Minibinder design against a barstar domain-containing protein

The target was a barstar (barnase inhibitor) domain-containing protein from Microbacterium.

Target sequence: MSERQRRIWKSGVGGSRSRSGGVTSLAEPVHEGAGTAFVTLAGQRKEVAKARWNWNTELGLAVRVVRGRKMRVLAGVFNEFAAALQFPTYFGENKAAFDECIREADEFSRDAGLVVLLTEPDQILADEPVESLSWLIWTLEAAAVEWGMPIALGEWWDRPALPFHVVLAGDDPTIADSTSRWEAAGLSRPGTVDATGEISSL

Starting minibinder sequence: MEELRKKLRAALAKKEGKIFVSLKKNEKGEIALFVRRFKDGKLVLFYFAIIGGEPSFVAVNDSSEEAEKKAKEILEILKEILKELQ

Predicted starting complex, target first:
Amino acid sequence: MSERQRRIWKSGVGGSRSRSGGVTSLAEPVHEGAGTAFVTLAGQRKEVAKARWNWNTELGLAVRVVRGRKMRVLAGVFNEFAAALQFPTYFGENKAAFDECIREADEFSRDAGLVVLLTEPDQILADEPVESLSWLIWTLEAAAVEWGMPIALGEWWDRPALPFHVVLAGDDPTIADSTSRWEAAGLSRPGTVDATGEISSL
Amino acid sequence: MEELRKKLRAALAKKEGKIFVSLKKNEKGEIALFVRRFKDGKLVLFYFAIIGGEPSFVAVNDSSEEAEKKAKEILEILKEILKELQ
């Protein structure tokens, strides 16, 4: 086989971190500096179920549920995400292995993107030091940005830019408690999302 | 394939900041290998191919001379690891 011609491309949108006008829908890829990888959905169980259904049927998004009550410690995070996102059977159940697996979009190549619907967000990593939640936030934000970078090299592994969002879902008190704790761990104040997938920044 | 991924990540982690390695394989047995490097808050993605046991550099998402130099370094490490795994 002849040697492939080397290709070089620049990542993302260069100045976007310093500008307003970021992502406005769950159907739009996240780029560096957009601040929209994490959003909140305030609602009761029925309202959350309707939003989940609409995002899948109207936007073509894969919606995968991870449950905060199962993720009070790191081991729970590894197990819950591995099951929901179908990580490979050789997944090593540690931070480095998690980082590698969460960036892989292969399982979603026929979807318009991914929503990780995080229920009971007040409970995630609640039995861990704050640094564990900070790690998770950084890791998921970095994954969302990477998914939003298309691969267009003319190779068999090409893929479009794909949306990746984490939706913190619960009633108003749960969202307020979660937002406060997550901001203390380093999350920029998240916007809100509705059942149509529209994101409103505040 | 898992052994290759582990060895490459281990070798690169000693020299680089935060490193992630993943692989894909198609029906023909061709391997796509991805190296993700975070340094100074910047993500740099390196793409390699392994076809018939021969590794090659495909692309990097950074046009700088530093990124090209790093790609060559990674390729040489990859070649050494593939020799060890024969």

All structures and binding effects described here were computed rather than measured, and they may be mistaken.

The first candidate, K18Q, ranked about the same as the starting design. The binder's K18 sat in a loop and rested against target W138, which the shorter, uncharged glutamine only grazed. This suggested that neither the positive charge nor close contact with that ring mattered much. The starting design remained the running best.

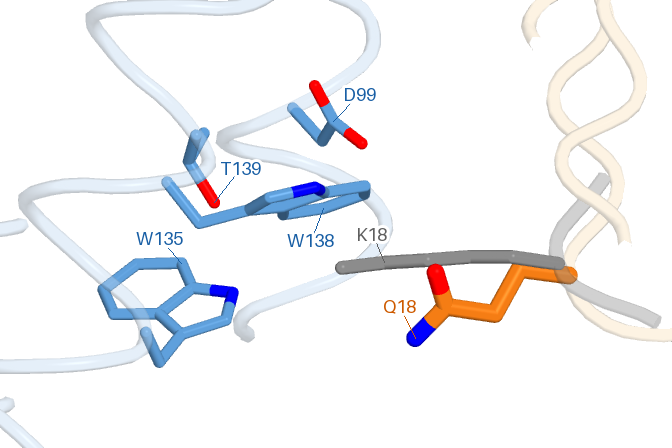
K18Q beside target D99, W135, W138 and T139, with the old side chain in gray, the new one in orange and target residues in blue. Dashes in these pictures mark polar contacts in a single prediction; a bond that most other predictions lack is treated as absent in the text.

K18Y, at the same loop position, ranked better and became the running best. The tyrosine gave up the contact with target W138 and found no consistent partner of its own. Nearby, binder S22 came to lie against target E100, while binder V21 lost its backbone hydrogen bond to that glutamate. The benefit may have been indirect, as the contacts did not clearly explain it.

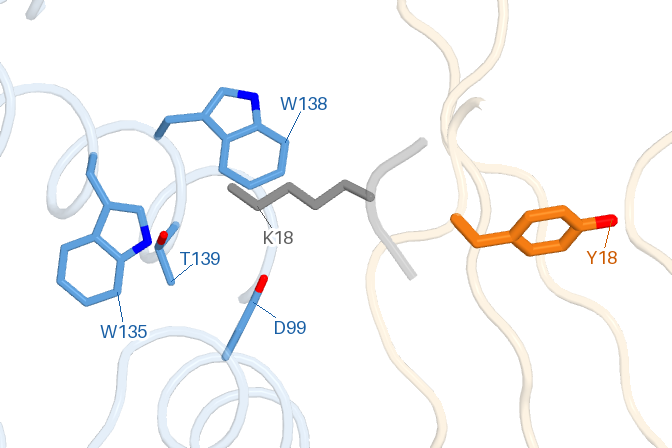
K18Y with target D99, W135, W138 and T139.

With F20M added to K18Y, the modelled interface improved, and the swap was carried forward. In the binder's first strand, F20 had lain against target D99 and R103. Methionine kept both and also reached target E100, although binder L43 and L45 lost touch with target E146 and M149, respectively. A flexible side chain may have followed this charged, helical surface more easily than a rigid ring.

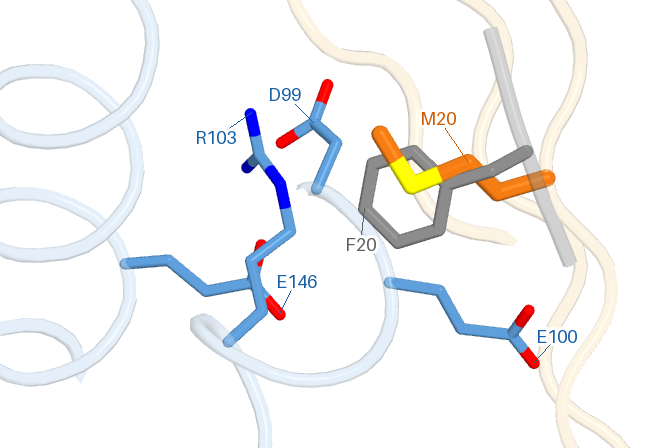
F20M among target D99, E100, R103 and E146.

V60M left the ranking essentially unchanged and was not kept. V60, in the binder's fourth strand, had formed a backbone-to-backbone hydrogen bond with target W9, and methionine made the same kind of bond with target R7 instead. Because the position worked through its main chain, the choice between these side chains probably mattered little.

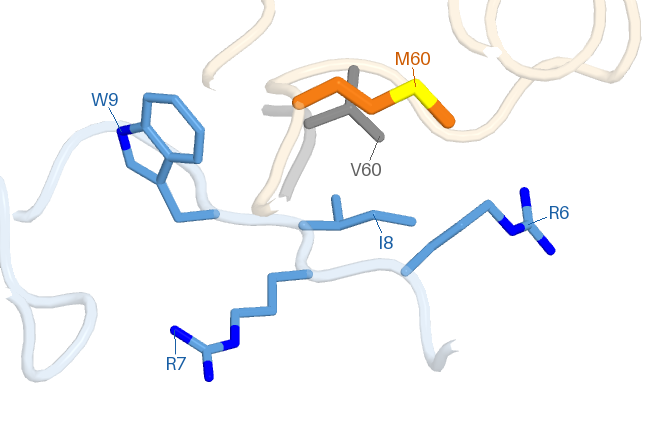
V60M alongside target R6, R7, I8 and W9.

The modelled interface deteriorated sharply with N61F. In the loop after the binder's fourth strand, N61 had leaned on target W9, whereas phenylalanine made no lasting contact. The binder shifted on the target, its Y47 parting from target W9 and W157 and its V58 from target E155. The bulky ring apparently could not be accommodated in the original arrangement, and the running best stayed at K18Y/F20M.

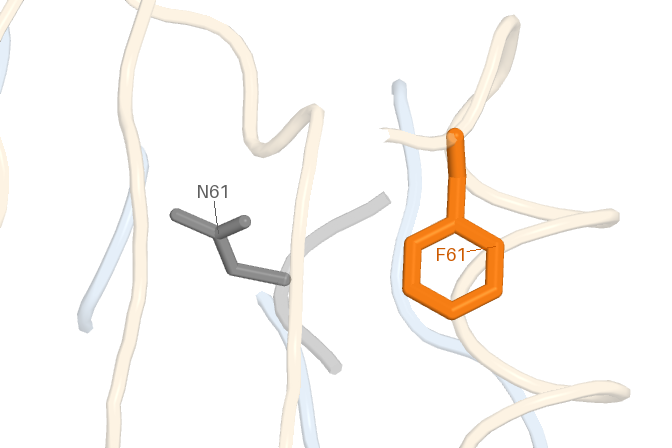
N61F, with the old binder superimposed on the new pose.

R36Q also ranked far worse and was dropped. From the binder's second strand, R36 had formed a salt bridge with target E146 while lying against the similarly charged target R103. Glutamine removed that pairing of positive charges but offered E146 only a hydrogen bond. Elsewhere, binder Y47 lost target W157, binder K72 approached the positive target R6, and binder L45 regained target M149. The salt bridge seemed to be worth more than any relief from repulsion.

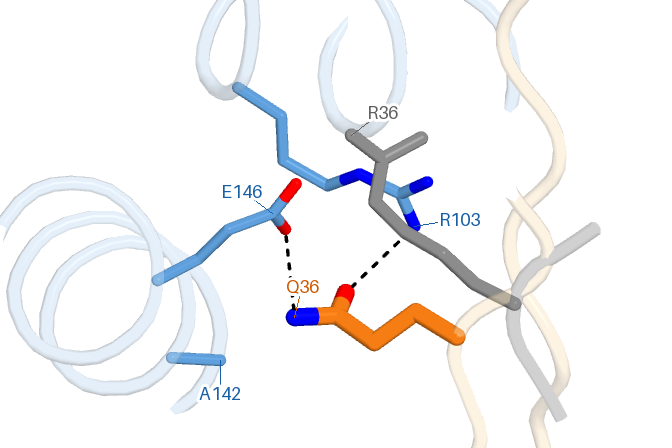
R36Q near target R103, A142 and E146.

Candidate K24T ranked far below the running best. K24, in the binder's first strand, had made salt bridges with target E104 and D106 and had nestled against target D106 and W156. With threonine, the binder could not be placed reliably, so no new contacts could be read. A short, neutral side chain presumably lacked both the reach and the charge that this acidic loop called for.

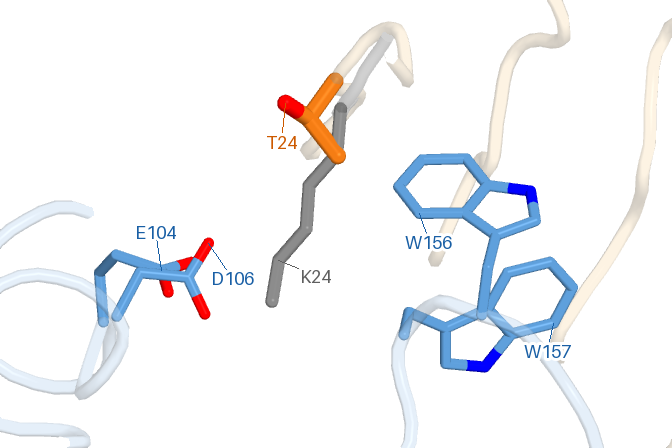
K24T overlaid on the earlier design's pose, with target E104, D106, W156 and W157.

F57L made no appreciable difference to the ranking and was set aside. In the binder's fourth strand, F57 had touched target R6 and made a backbone hydrogen bond to it. Leucine retained the packing without the bond, while binder A49 picked up target R4 and binder A59 picked up target W9. These gains and losses may have balanced out.

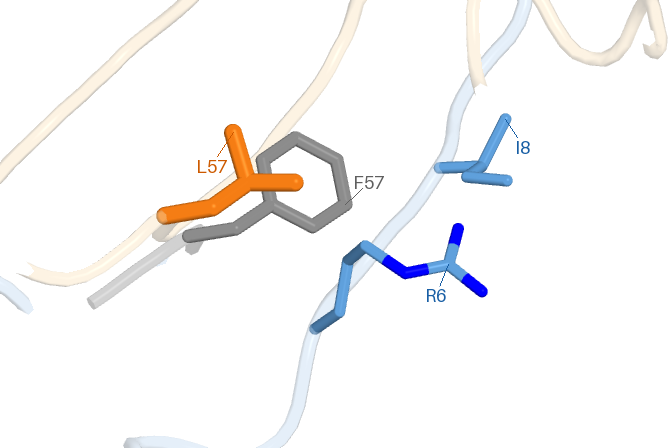
F57L next to target R6 and I8.

F57Y likewise came out about level with the running best and was not adopted. Tyrosine gave up the contacts with target R6 and merely brushed target R4. Target W9 also lost its backbone bond to binder V60 and its contact with binder N61. Taken together, the swaps at position 57 suggested some tolerance in how this edge of the binder met the target's N-terminal stretch.

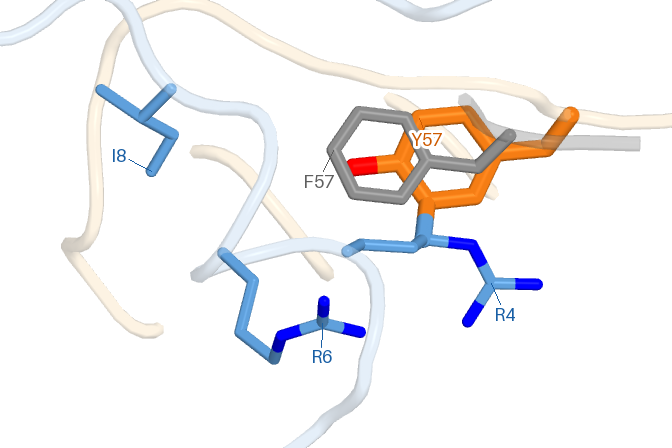
F57Y with target R4, R6 and I8.

N26I ranked much worse and was discarded. The asparagine, in the binder's first strand, had rested on target W156, but the isoleucine variant yielded no trustworthy placement on the target. A hydrophobic residue can look like a natural partner for tryptophan, yet here its branched shape or the loss of the polar amide may have been disruptive.

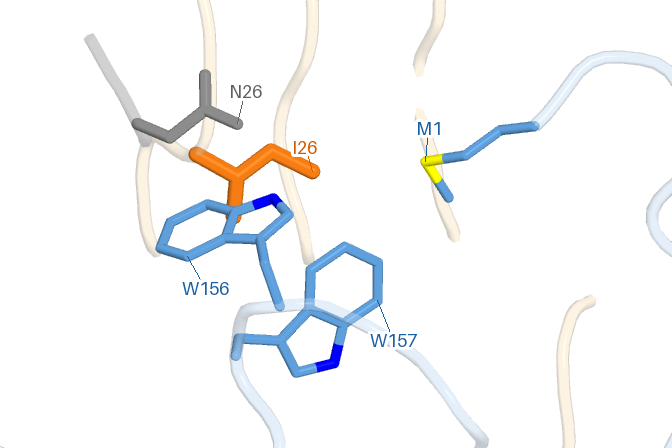
N26I with target M1, W156 and W157.

A32Y made the modelled interface deteriorate badly. The small A32, in the binder's second strand, had been tucked against target W156 and W157. Tyrosine instead touched target L153, E155 and W157, with a hydrogen bond to E155, and the binder moved. Binder K24 traded its packing against target D106 and W156 for W157, and binder N26 switched from target W156 to E155. The large ring seemed to gain its contacts by displacing a better arrangement, and alanine stayed.

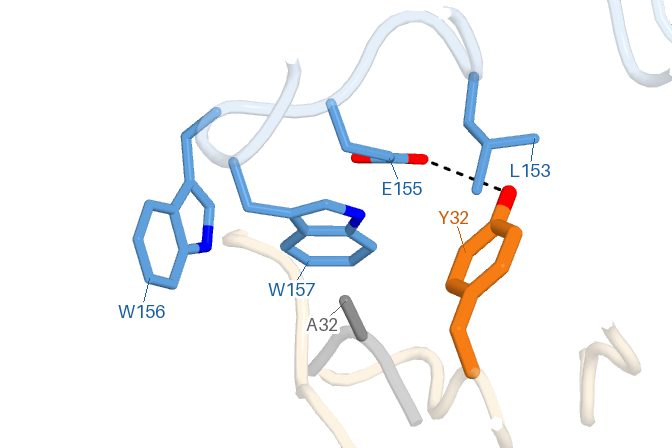
A32Y amid target L153, E155, W156 and W157.

F46Y ranked better, making K18Y/F20M/F46Y the running best. Neither ring at this position in the binder's third strand held a persistent contact with the target. Binder A59 gained contact with target W9, and binder F38 lost contact with target W138. The added hydroxyl may have acted through the binder's own fold, but the contacts left the reason open.

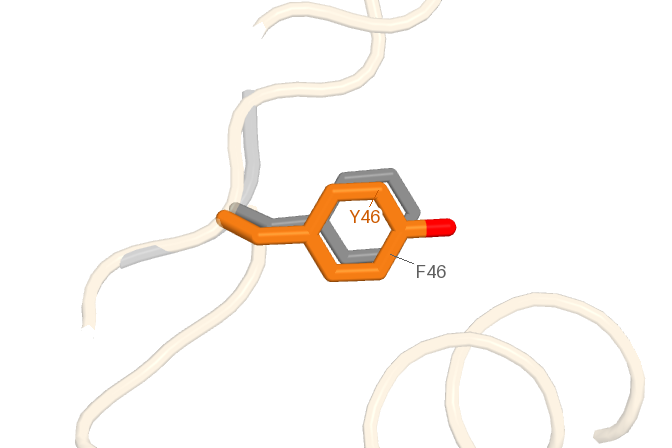
A close view of F46Y in the binder.

With A32T, the design ranked far worse than that running best. Threonine touched target W156 and W157 just as alanine had. Contacts even appeared elsewhere: binder R9 formed a salt bridge with target E100, and binder F38 and F57 met target W138 and R6, respectively. None of this explained the drop, though the results for both threonine and tyrosine suggested little room for more than a methyl group beside the tryptophans.

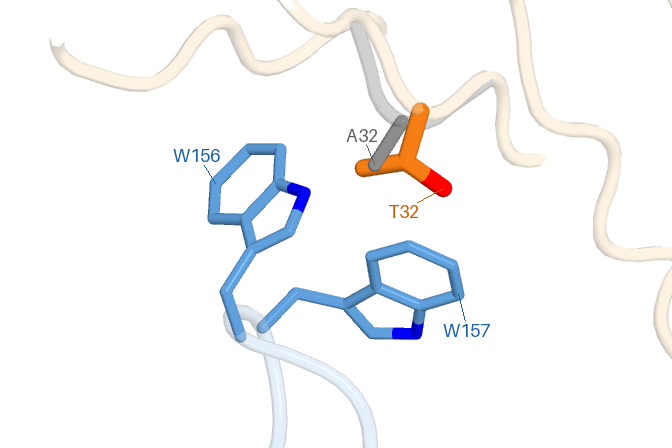
A32T beside target W156 and W157.

The ranking held steady with S63T, so serine was retained. In the loop following the binder's fourth strand, S63 had touched target I8. Threonine preserved that contact and extended to target K10, which apparently added little.

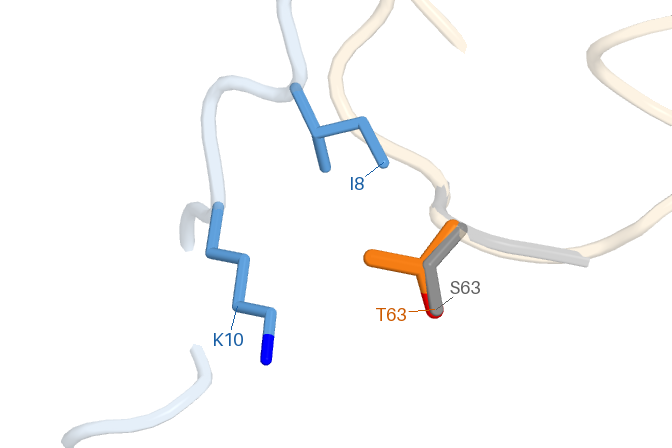
S63T near target I8 and K10.

N26A caused a large deterioration in the modelled interface and was not kept. Alanine still met target W156, as asparagine had. However, binder Y47, V58 and A59 lost their respective contacts with target W157, E155 and W9, while binder F38 and L45 gained target W138 and M149. Since alanine and isoleucine both fared poorly, asparagine's particular shape or polarity probably mattered beyond simply touching the tryptophan.

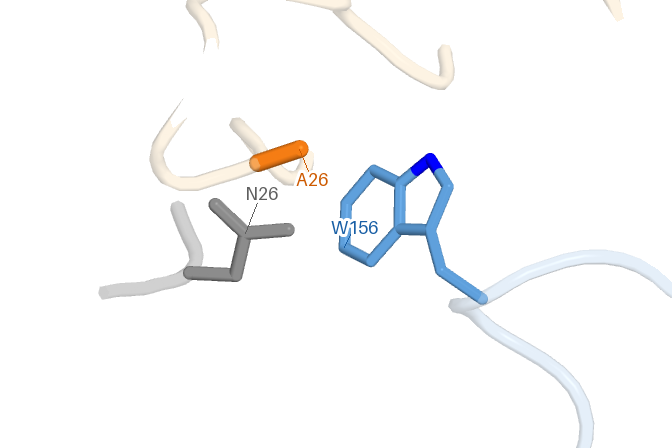
N26A next to target W156.

The best design overall was K18Y/F20M/F46Y, which ranked far better than the start and had a confidently predicted interface. In this model, binder Y18 made a hydrogen bond to target D99, a contact not seen consistently when the tyrosine was introduced.

Final sequence: MEELRKKLRAALAKKEGYIMVSLKKNEKGEIALFVRRFKDGKLVLYYFAIIGGEPSFVAVNDSSEEAEKKAKEILEILKEILKELQ

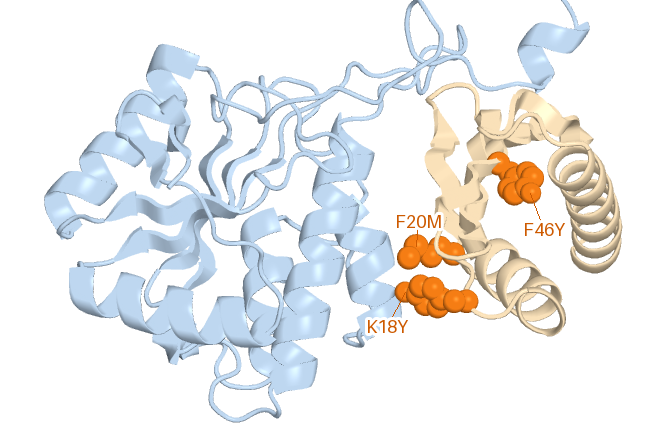
The whole final complex, with the target in pale blue, the binder in pale orange and side chains that differ from the start as orange spheres.

Overall, the predictions favored a binder whose strands combined charge pairing with a close fit around the target's tryptophans. Long, positive side chains suited binder positions 24 and 36, with lysine facing target E104 and D106 and arginine facing target E146. Beside target W156 and W157, they favored a small alanine at binder position 32 and a polar asparagine at 26, and beside target W9, asparagine over phenylalanine at 61. Binder F34, Y47, V58 and A59 supplied hydrophobic packing across target W9, I151, L153 and W157, although they were never swapped.

Around that core, the predictions preferred flexible methionine at binder position 20, against target D99, E100 and R103, and tyrosines at 18 and 46, whose benefits may have been indirect. Binder positions 57, 60 and 63 tolerated the swaps tried without gaining from them. The changes to avoid, by these predictions, were shorter neutral residues at binder positions 24 and 36, added bulk at 32 and 61, and nonpolar replacements at 26.